The starting design is a 65-residue helical minibinder set against a DUF4440 domain-containing protein from Bacteroidota.

Target sequence: MKRFAILFTVILAFTSTVQAQTTEDSVKITINQLFEGMKNADTVLLKSAFTDDPILQTVATNKKKQVYIKSDKFKDFVKFIGDQKVGEADERVEFETIRIDGPLAMVWAPYQFYYKGKFHHCGVNSFQLVRIDNNWKIQYLIDTRQKDCNK

Starting design: MEEEIKKVVKEVIEEVAPHMGAWGFIFIIAIARNRLIKEHGLKDEDDDLLEELADELLDEYEAEQ

Predicted starting complex, target first:
């Protein structure tokens, strides 16, 4: 009875862990499709990671220390990625925090950007994703950019 | 070659930077490189100078915003 109950408890805990990891992995897959699309200048793969009309923004700071927001048109972003040479843009992320509530996910992902193998800048990507037709899609990406990451 | 790079990069920054966020540097370099190859015979050995000047000029542009 006790040995049978212990085995049952371990199986349930194991299955719960696998389901949570698989769901997080599916969110990571979508975000990695963005960065693979960028690296390969693959606009089809890049677009597949996003909803139809996503919001893309950057939090910027000028030399007077004033914070302002830059917004990108998704169409322009896709075009510029398609115009780059393959293999030159390499964004490397850490999935620091993933939170999932049904069809909504948020991801806090510190990143380092390498251009032609050389460190260029870093920051944090803040993603909001929505699950549409069983596929995670990026609806909102806002990020920061800075050069002094190794303080 | 340095003066040609500065001129082309400034032109590309004015065309692109108002429409871009965090990846603006890469797009400016890619567009400027293609233009410099076509119009001024930029070579692979000039890429480090292009990258350095683009970074400096973009920072100057953003500072004036």
């Amino acid at each position: 009875m006790k040995r049978f109950a212990i085995l049952f408890t371990v199986i349930l805990a194991f299955t719960s862990t696998v389901q949570a990891q698989t769901t997080e992995d599916s969110v990571k897959i979508t975000i990695n499709q963005l960065f693979e699309g960028m690296k390969n200048a693959d606009t089809v793969l890049l677009k597949s990671a996003f909803t139809d009309d996503p919001i893309l923004q950057t939090v910027a700071t000028n030399k007077k220390k004033q914070v302002y927001i830059k917004s990108d048109k998704f169409k322009d972003f896709v075009k510029f990625i398609g115009d780059q040479k393959v293999g030159e843009a390499d964004e490397r992320v850490e999935f620091e925090t993933i939170r999932i509530d049904g069809p909504l996910a948020m991801v806090w992902a510190p990143y380092q950007f390498y251009y032609k193998g050389k460190f260029h800048h870093c920051g944090v990507n803040s993603f909001q994703l929505v699950r549409i037709d069983n596929n995670w899609k990026i609806q909102y990406l806002i990020d920061t950019r800075q050069k002094d990451c190794n303080k | 070659m340095e003066e040609e790079i500065k001129k082309v990069v400034k032109e590309v920054i004015e065309e692109v930077a108002p429409h871009m966020g965090a990846w603006g540097f890469i797009f400016i370099i890619a567009i400027a490189r293609n233009r410099l190859i076509k119009e001024h015979g930029l070579k692979d050995e000039d890429d480090d100078l292009l990258e350095e000047l683009a970074d400096e000029l973009l920072d100057e542009y953003e500072a004036e915003q």

The loop after the binder's first helix forms backbone hydrogen bonds with target Thr58 and Asp72 and places Trp23 against target Met38, Phe77 and Leu141. The second helix lies across target Phe80, Phe113, Tyr115 and His120, while acidic residues of the third pair with target lysines and Arg145. All structures here are predicted, and every change in binding is a computational assessment of those structures, not a measurement.

Step 1 makes the replacement G24V in the binder's second helix, and the modelled interface improves. Gly24 has no consistent partner and Val24 only grazes target Arg145, so direct contact explains little. Valine may steady the helix and the loop before it, where binder Ala17 gains a backbone hydrogen bond to target Lys70 and binder Met20 settles against target Asp72 and Phe77. This variant becomes the running best.

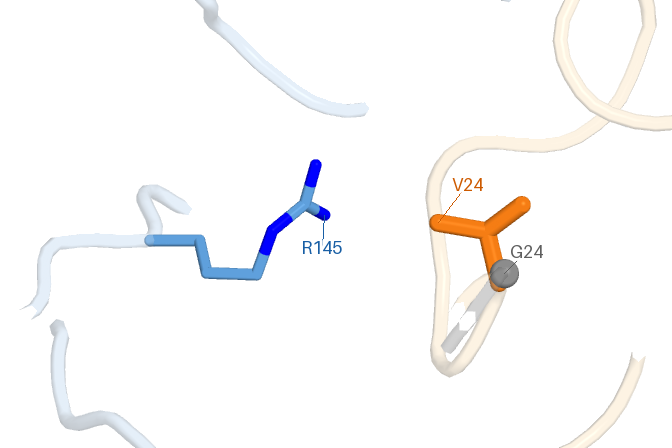
G24V is shown near target Arg145, with the old residue in gray, the new side chain in orange and the target in blue. Dashes in these pictures mark polar contacts in a single prediction; the discussion ignores those that don't recur across predictions.

Step 2, F27A in the same helix, leaves computed binding about level. Phe27 rests on target Phe77, Phe80, Ile81 and Gln84, of which alanine reaches only Phe80. New packing by binder Trp23 and Ile26 may offset the loss. The running best is unchanged.

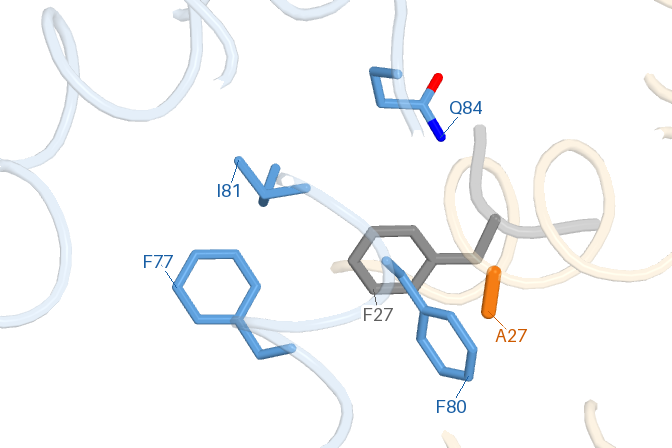
F27A is shown with target Phe77, Phe80, Ile81 and Gln84.

In step 3, E51W in the third helix ranks lower. Glu51 lies against target Tyr115 and Lys116 and forms a salt bridge with the latter; tryptophan keeps Tyr115 but exchanges Lys116 for His120. Contacts also shift at binder Ala22 and Trp23, suggesting that the bulky ring alters how the binder sits. The replacement is dropped.

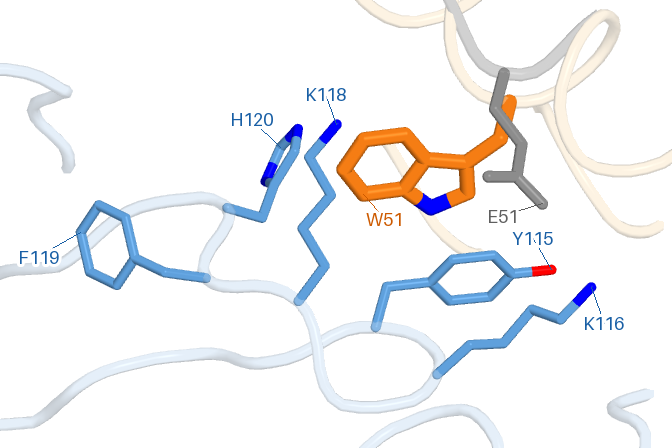
E51W appears beside target Tyr115, Lys116 and His120.

Step 4 introduces F25H in the second helix, and the modelled interface deteriorates sharply. Phe25 lies against target Tyr115 and His120, whereas the histidine variant cannot be placed reliably on the target, leaving no new contacts to compare. A smaller, more polar ring presumably suits this aromatic patch poorly. Phe25 stays.

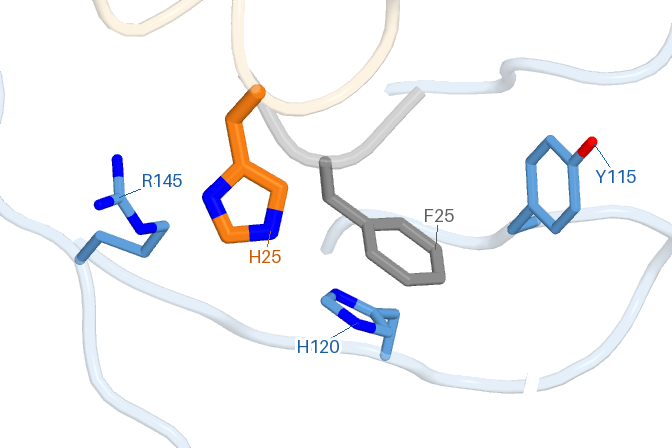
F25H is laid onto the earlier design's pose, beside target Tyr115, His120 and Arg145.

With E64R near the binder's C-terminus, step 5 ranks about the same as the running best. Glu64 touches target Lys63 and forms a salt bridge with it, while arginine makes only glancing contact. An ion pair at a helix end, probably exposed to water, seems to contribute little. The replacement is not kept.

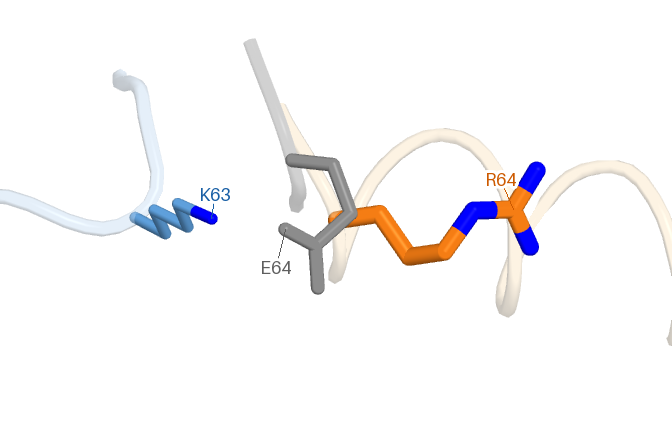
E64R is shown next to target Lys63.

Step 6, A22K in the binder's loop, is predicted to stabilize the complex. Ala22 touches target Phe77 and makes backbone hydrogen bonds to Thr58 and Asp72. Lysine keeps the Thr58 bond and adds backbone bonds to target His121 and Arg145. It also runs along target Tyr111, Asp143 and Arg145, forms a salt bridge with Glu91 and hydrogen-bonds to Asn125. A long side chain ending in a positive charge appears well matched to this acidic, polar site. The running best now carries G24V and A22K.

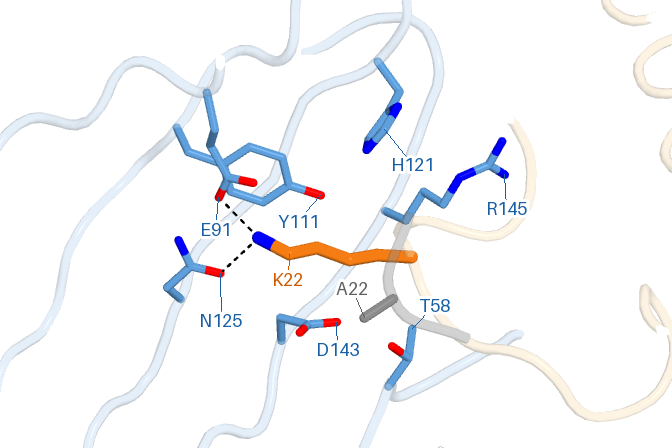
A22K is shown among target Thr58, Glu91, Tyr111, Asn125 and Asp143.

Step 7 makes F25Q, and computed binding goes down steeply. Like phenylalanine, glutamine contacts target Tyr115 and His120, and it even adds a hydrogen bond to His120, although binder Asp55 loses its salt bridge to target Lys147. The likely lesson is that a flexible amide cannot stand in for a broad nonpolar face, even when it touches the same partners. The running best keeps Phe25.

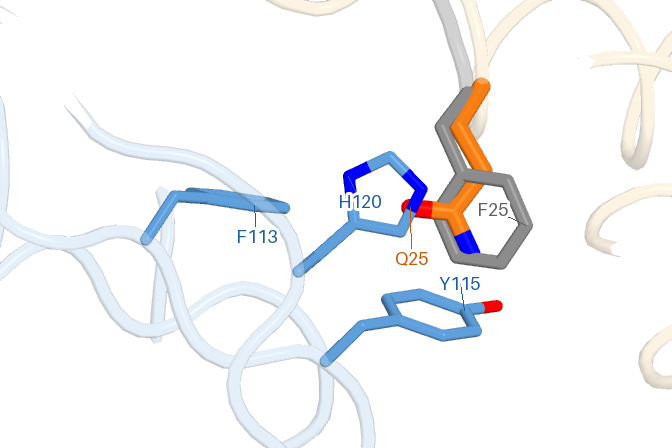
F25Q appears with target Phe113, Tyr115 and His120.

In step 8, K22W is predicted to destabilize the complex. Tryptophan lies against the hydrophobic target residues Leu34, Phe35, Met38, Phe77 and Leu141, giving up lysine's links to target Glu91 and Asn125. Meanwhile binder Trp23 loses contact with Phe77 and Leu141. The adjacent tryptophans may be competing for one surface while the polar site goes unserved. Lys22 is retained.

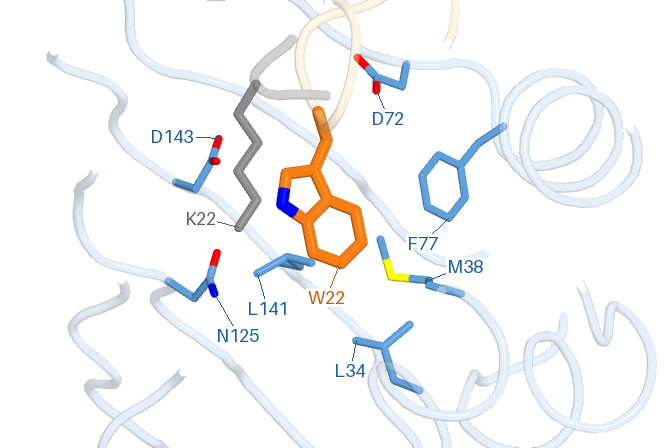
K22W is shown with target Leu34, Met38, Phe77, Asn125 and Leu141.

Step 9, V24T, ranks lower. Valine's light touch on target Arg145 disappears, as do the backbone bond from binder Lys22 to that arginine and a salt bridge between binder Asp47 and target Lys85. Threonine is nearly valine's shape but carries a hydroxyl, so nonpolar character may be what helps here, consistent with valine also outranking glycine. Val24 remains.

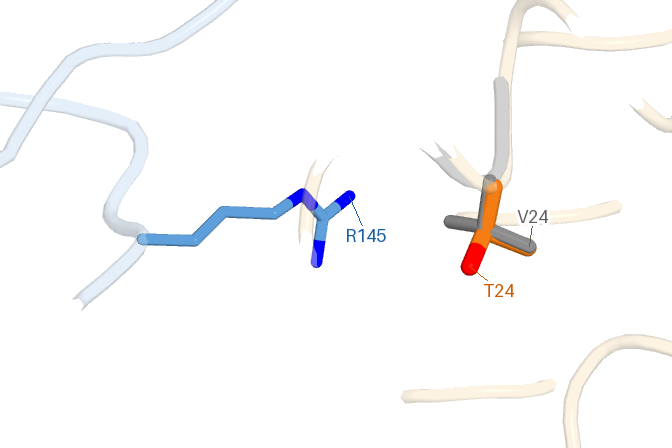
V24T appears near target Arg145.

Step 10 brings F25V, and the modelled interface deteriorates greatly. Valine still meets target His120 but no longer reaches Tyr115, and the salt bridge from binder Asp55 to target Lys147 is again lost. Together with histidine and glutamine, this suggests that the position needs both the size and the nonpolar surface of a phenyl ring. The replacement is discarded.

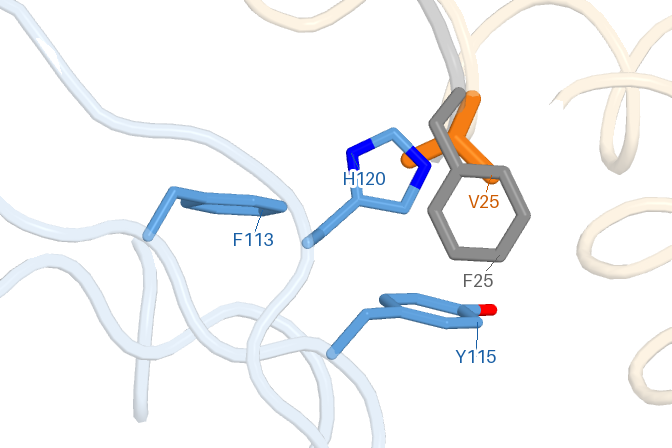
F25V is shown beside target Phe113, Tyr115 and His120.

With R33Y in the second helix, step 11 sends computed binding down. Arg33 lies against target Lys85 despite their like charges, and tyrosine keeps that contact without the repulsion. However, binder Lys22 loses its packing with target Tyr111 and its backbone bonds to His121 and Arg145. Arginine's charge may also be useful near target Glu88, its salt-bridge partner in the starting design. Arg33 stays.

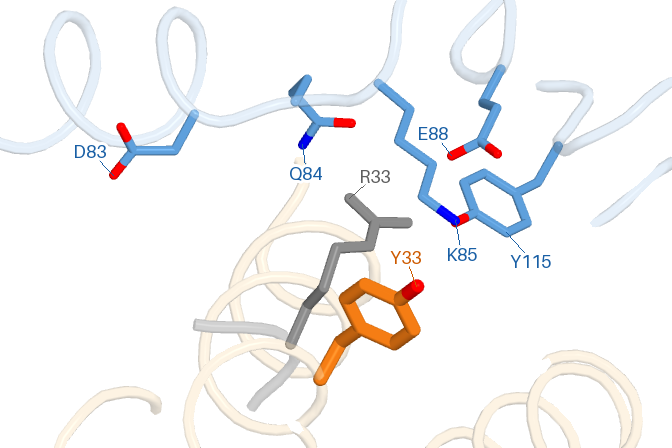
R33Y appears with target Gln84, Lys85, Glu88 and Tyr115.

Step 12, E64Q, makes no appreciable difference to the ranking. In this background both glutamate and glutamine merely brush target Lys63, and no other contact changes. Charge at this end of the binder again seems unimportant, and the running best stands.

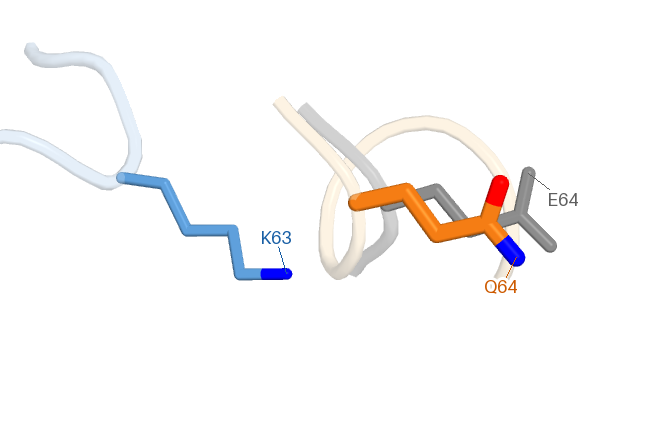
E64Q is shown beside target Lys63.

Step 13 introduces R33M, which ranks lower. Methionine gives up arginine's contact with target Lys85 and finds no lasting partner of its own. Binder Trp23 also parts from target Phe113, and binder Ile26 loses a backbone bond to target Gln84. Since both neutral replacements fall behind, arginine probably contributes more than the nearby like charge costs, and it is kept.

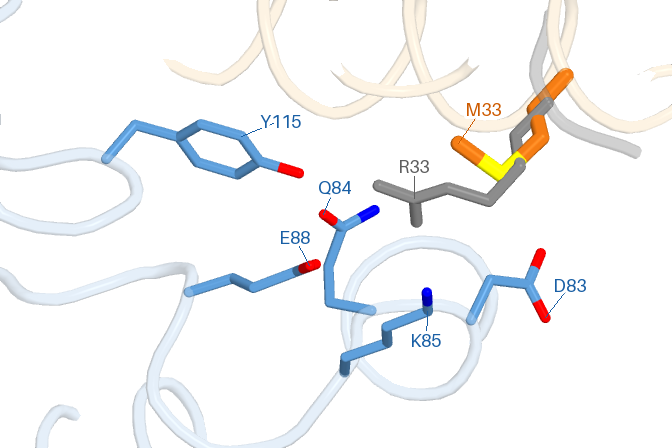
R33M is shown among target Gln84, Lys85, Glu88 and Tyr115.

Step 14 makes F27A again, now alongside Lys22, and computed binding goes up. As before, alanine keeps target Phe80 and relinquishes Phe77 and Ile81, while binder Trp23 gains target Asp72 and binder Ile26 gains Phe80. This time binder Met20 also adds a backbone bond to target Lys70, though binder Lys22 loses those to target His121 and Arg145. The smaller side chain may let the lysine-bearing loop settle more comfortably, but the contacts do not fully explain the difference from step 2. F27A joins G24V and A22K in the running best.

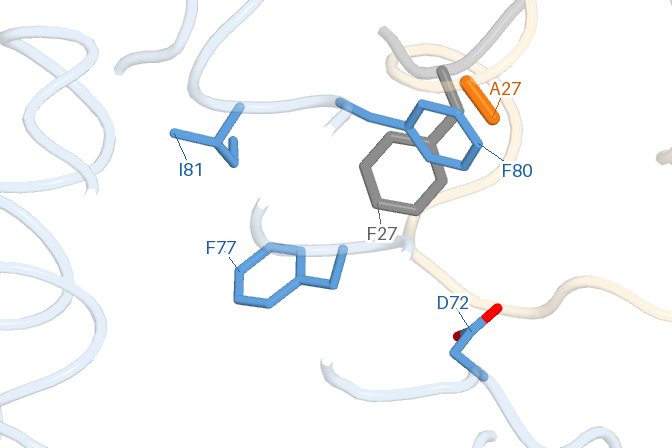
F27A appears with target Asp72, Phe77, Phe80 and Ile81.

In step 15, E51I improves the modelled interface. Glu51 here rests on target Tyr115 and Lys116 and pairs with Lys118; isoleucine keeps the packing without the salt bridge. A compact aliphatic group plausibly fits the tyrosine ring and the lysine's hydrocarbon stem better than either a carboxylate or the much larger tryptophan. E51I is carried forward.

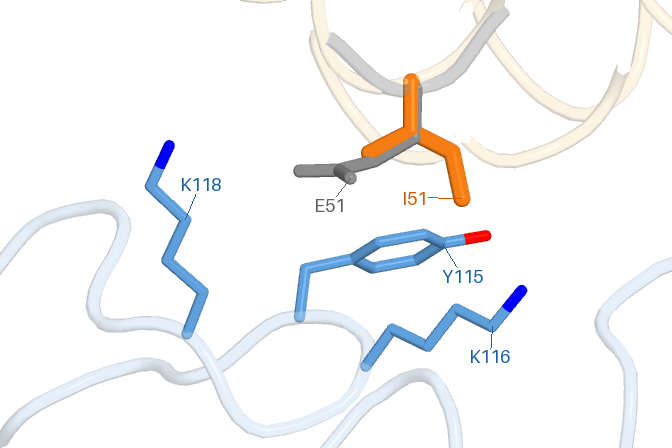
E51I is shown with target Tyr115, Lys116 and Lys118.

Step 17's neighbor in the third helix aside, step 16 makes D55E and leaves the modelled interface essentially as good as before. Both acids form a salt bridge with target Lys147, and the longer glutamate trades a hydrogen bond to target His120 for packing against it. Either length seems able to deliver the charge. Asp55 remains in the running best.

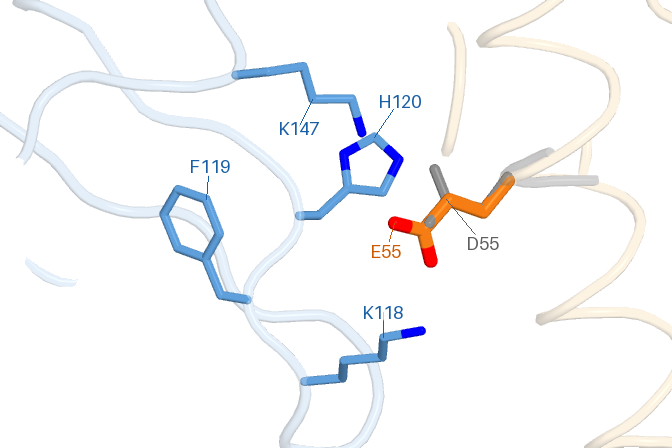
D55E appears beside target Lys118, Phe119, His120 and Lys147.

Step 17, A30L in the second helix, is predicted to destabilize the complex severely. Ala30 touches only target Phe80, and leucine extends to Asp83 and Gln84 as well. Yet binder Ile26 loses target Phe80 and Ile81, and binder Lys22 loses target Tyr111. The larger side chain probably props the helix away from the surface, gaining contacts at the expense of more useful ones. Ala30 is retained.

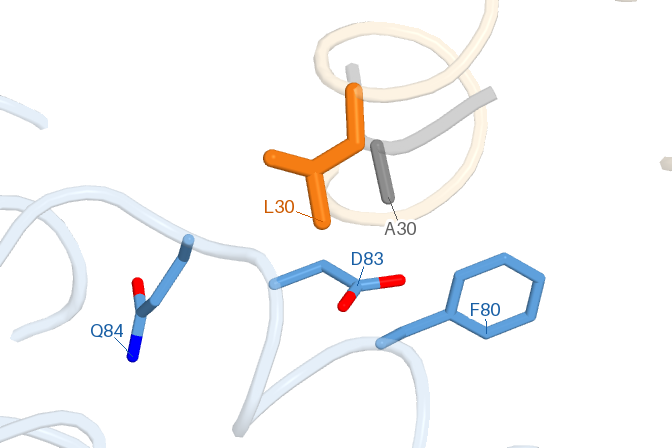
A30L is shown with target Phe80, Asp83 and Gln84.

The best design overall is that of step 15, combining A22K, G24V, F27A and E51I. It ranks far higher than the starting design, and its interface is predicted with confidence.

Final design: MEEEIKKVVKEVIEEVAPHMGKWVFIAIIAIARNRLIKEHGLKDEDDDLLIELADELLDEYEAEQ

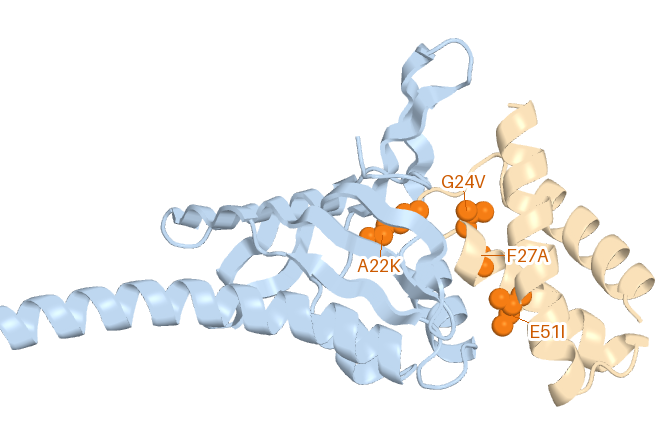
The whole final complex shows the target in pale blue and the binder in pale orange, with the side chains that differ from the start as orange spheres.

Against this target, the predictions favor a binder loop that makes backbone hydrogen bonds to target Thr58, Lys70 and Asp72, directs Lys22 toward target Glu91 and Asn125, and sets Trp23 against target Met38 and Phe77. In the second helix they favor phenylalanine at position 25 against target Tyr115 and His120, nonpolar valine at 24 and arginine at 33. Facing target Phe80, they prefer alanine at binder position 30 and, once Lys22 is present, at 27, apparently leaving room for binder Ile26 to pack. In the third helix they favor a medium-sized aliphatic residue at 51, accept either acid at 55 opposite target Lys147, and are indifferent to the charges tried at 64. The choices to avoid in the binder are polar or smaller side chains at 25 and added bulk at 30, which carry the largest predicted penalties, followed by tryptophan at 22 or 51, threonine at 24 and neutral replacements at 33.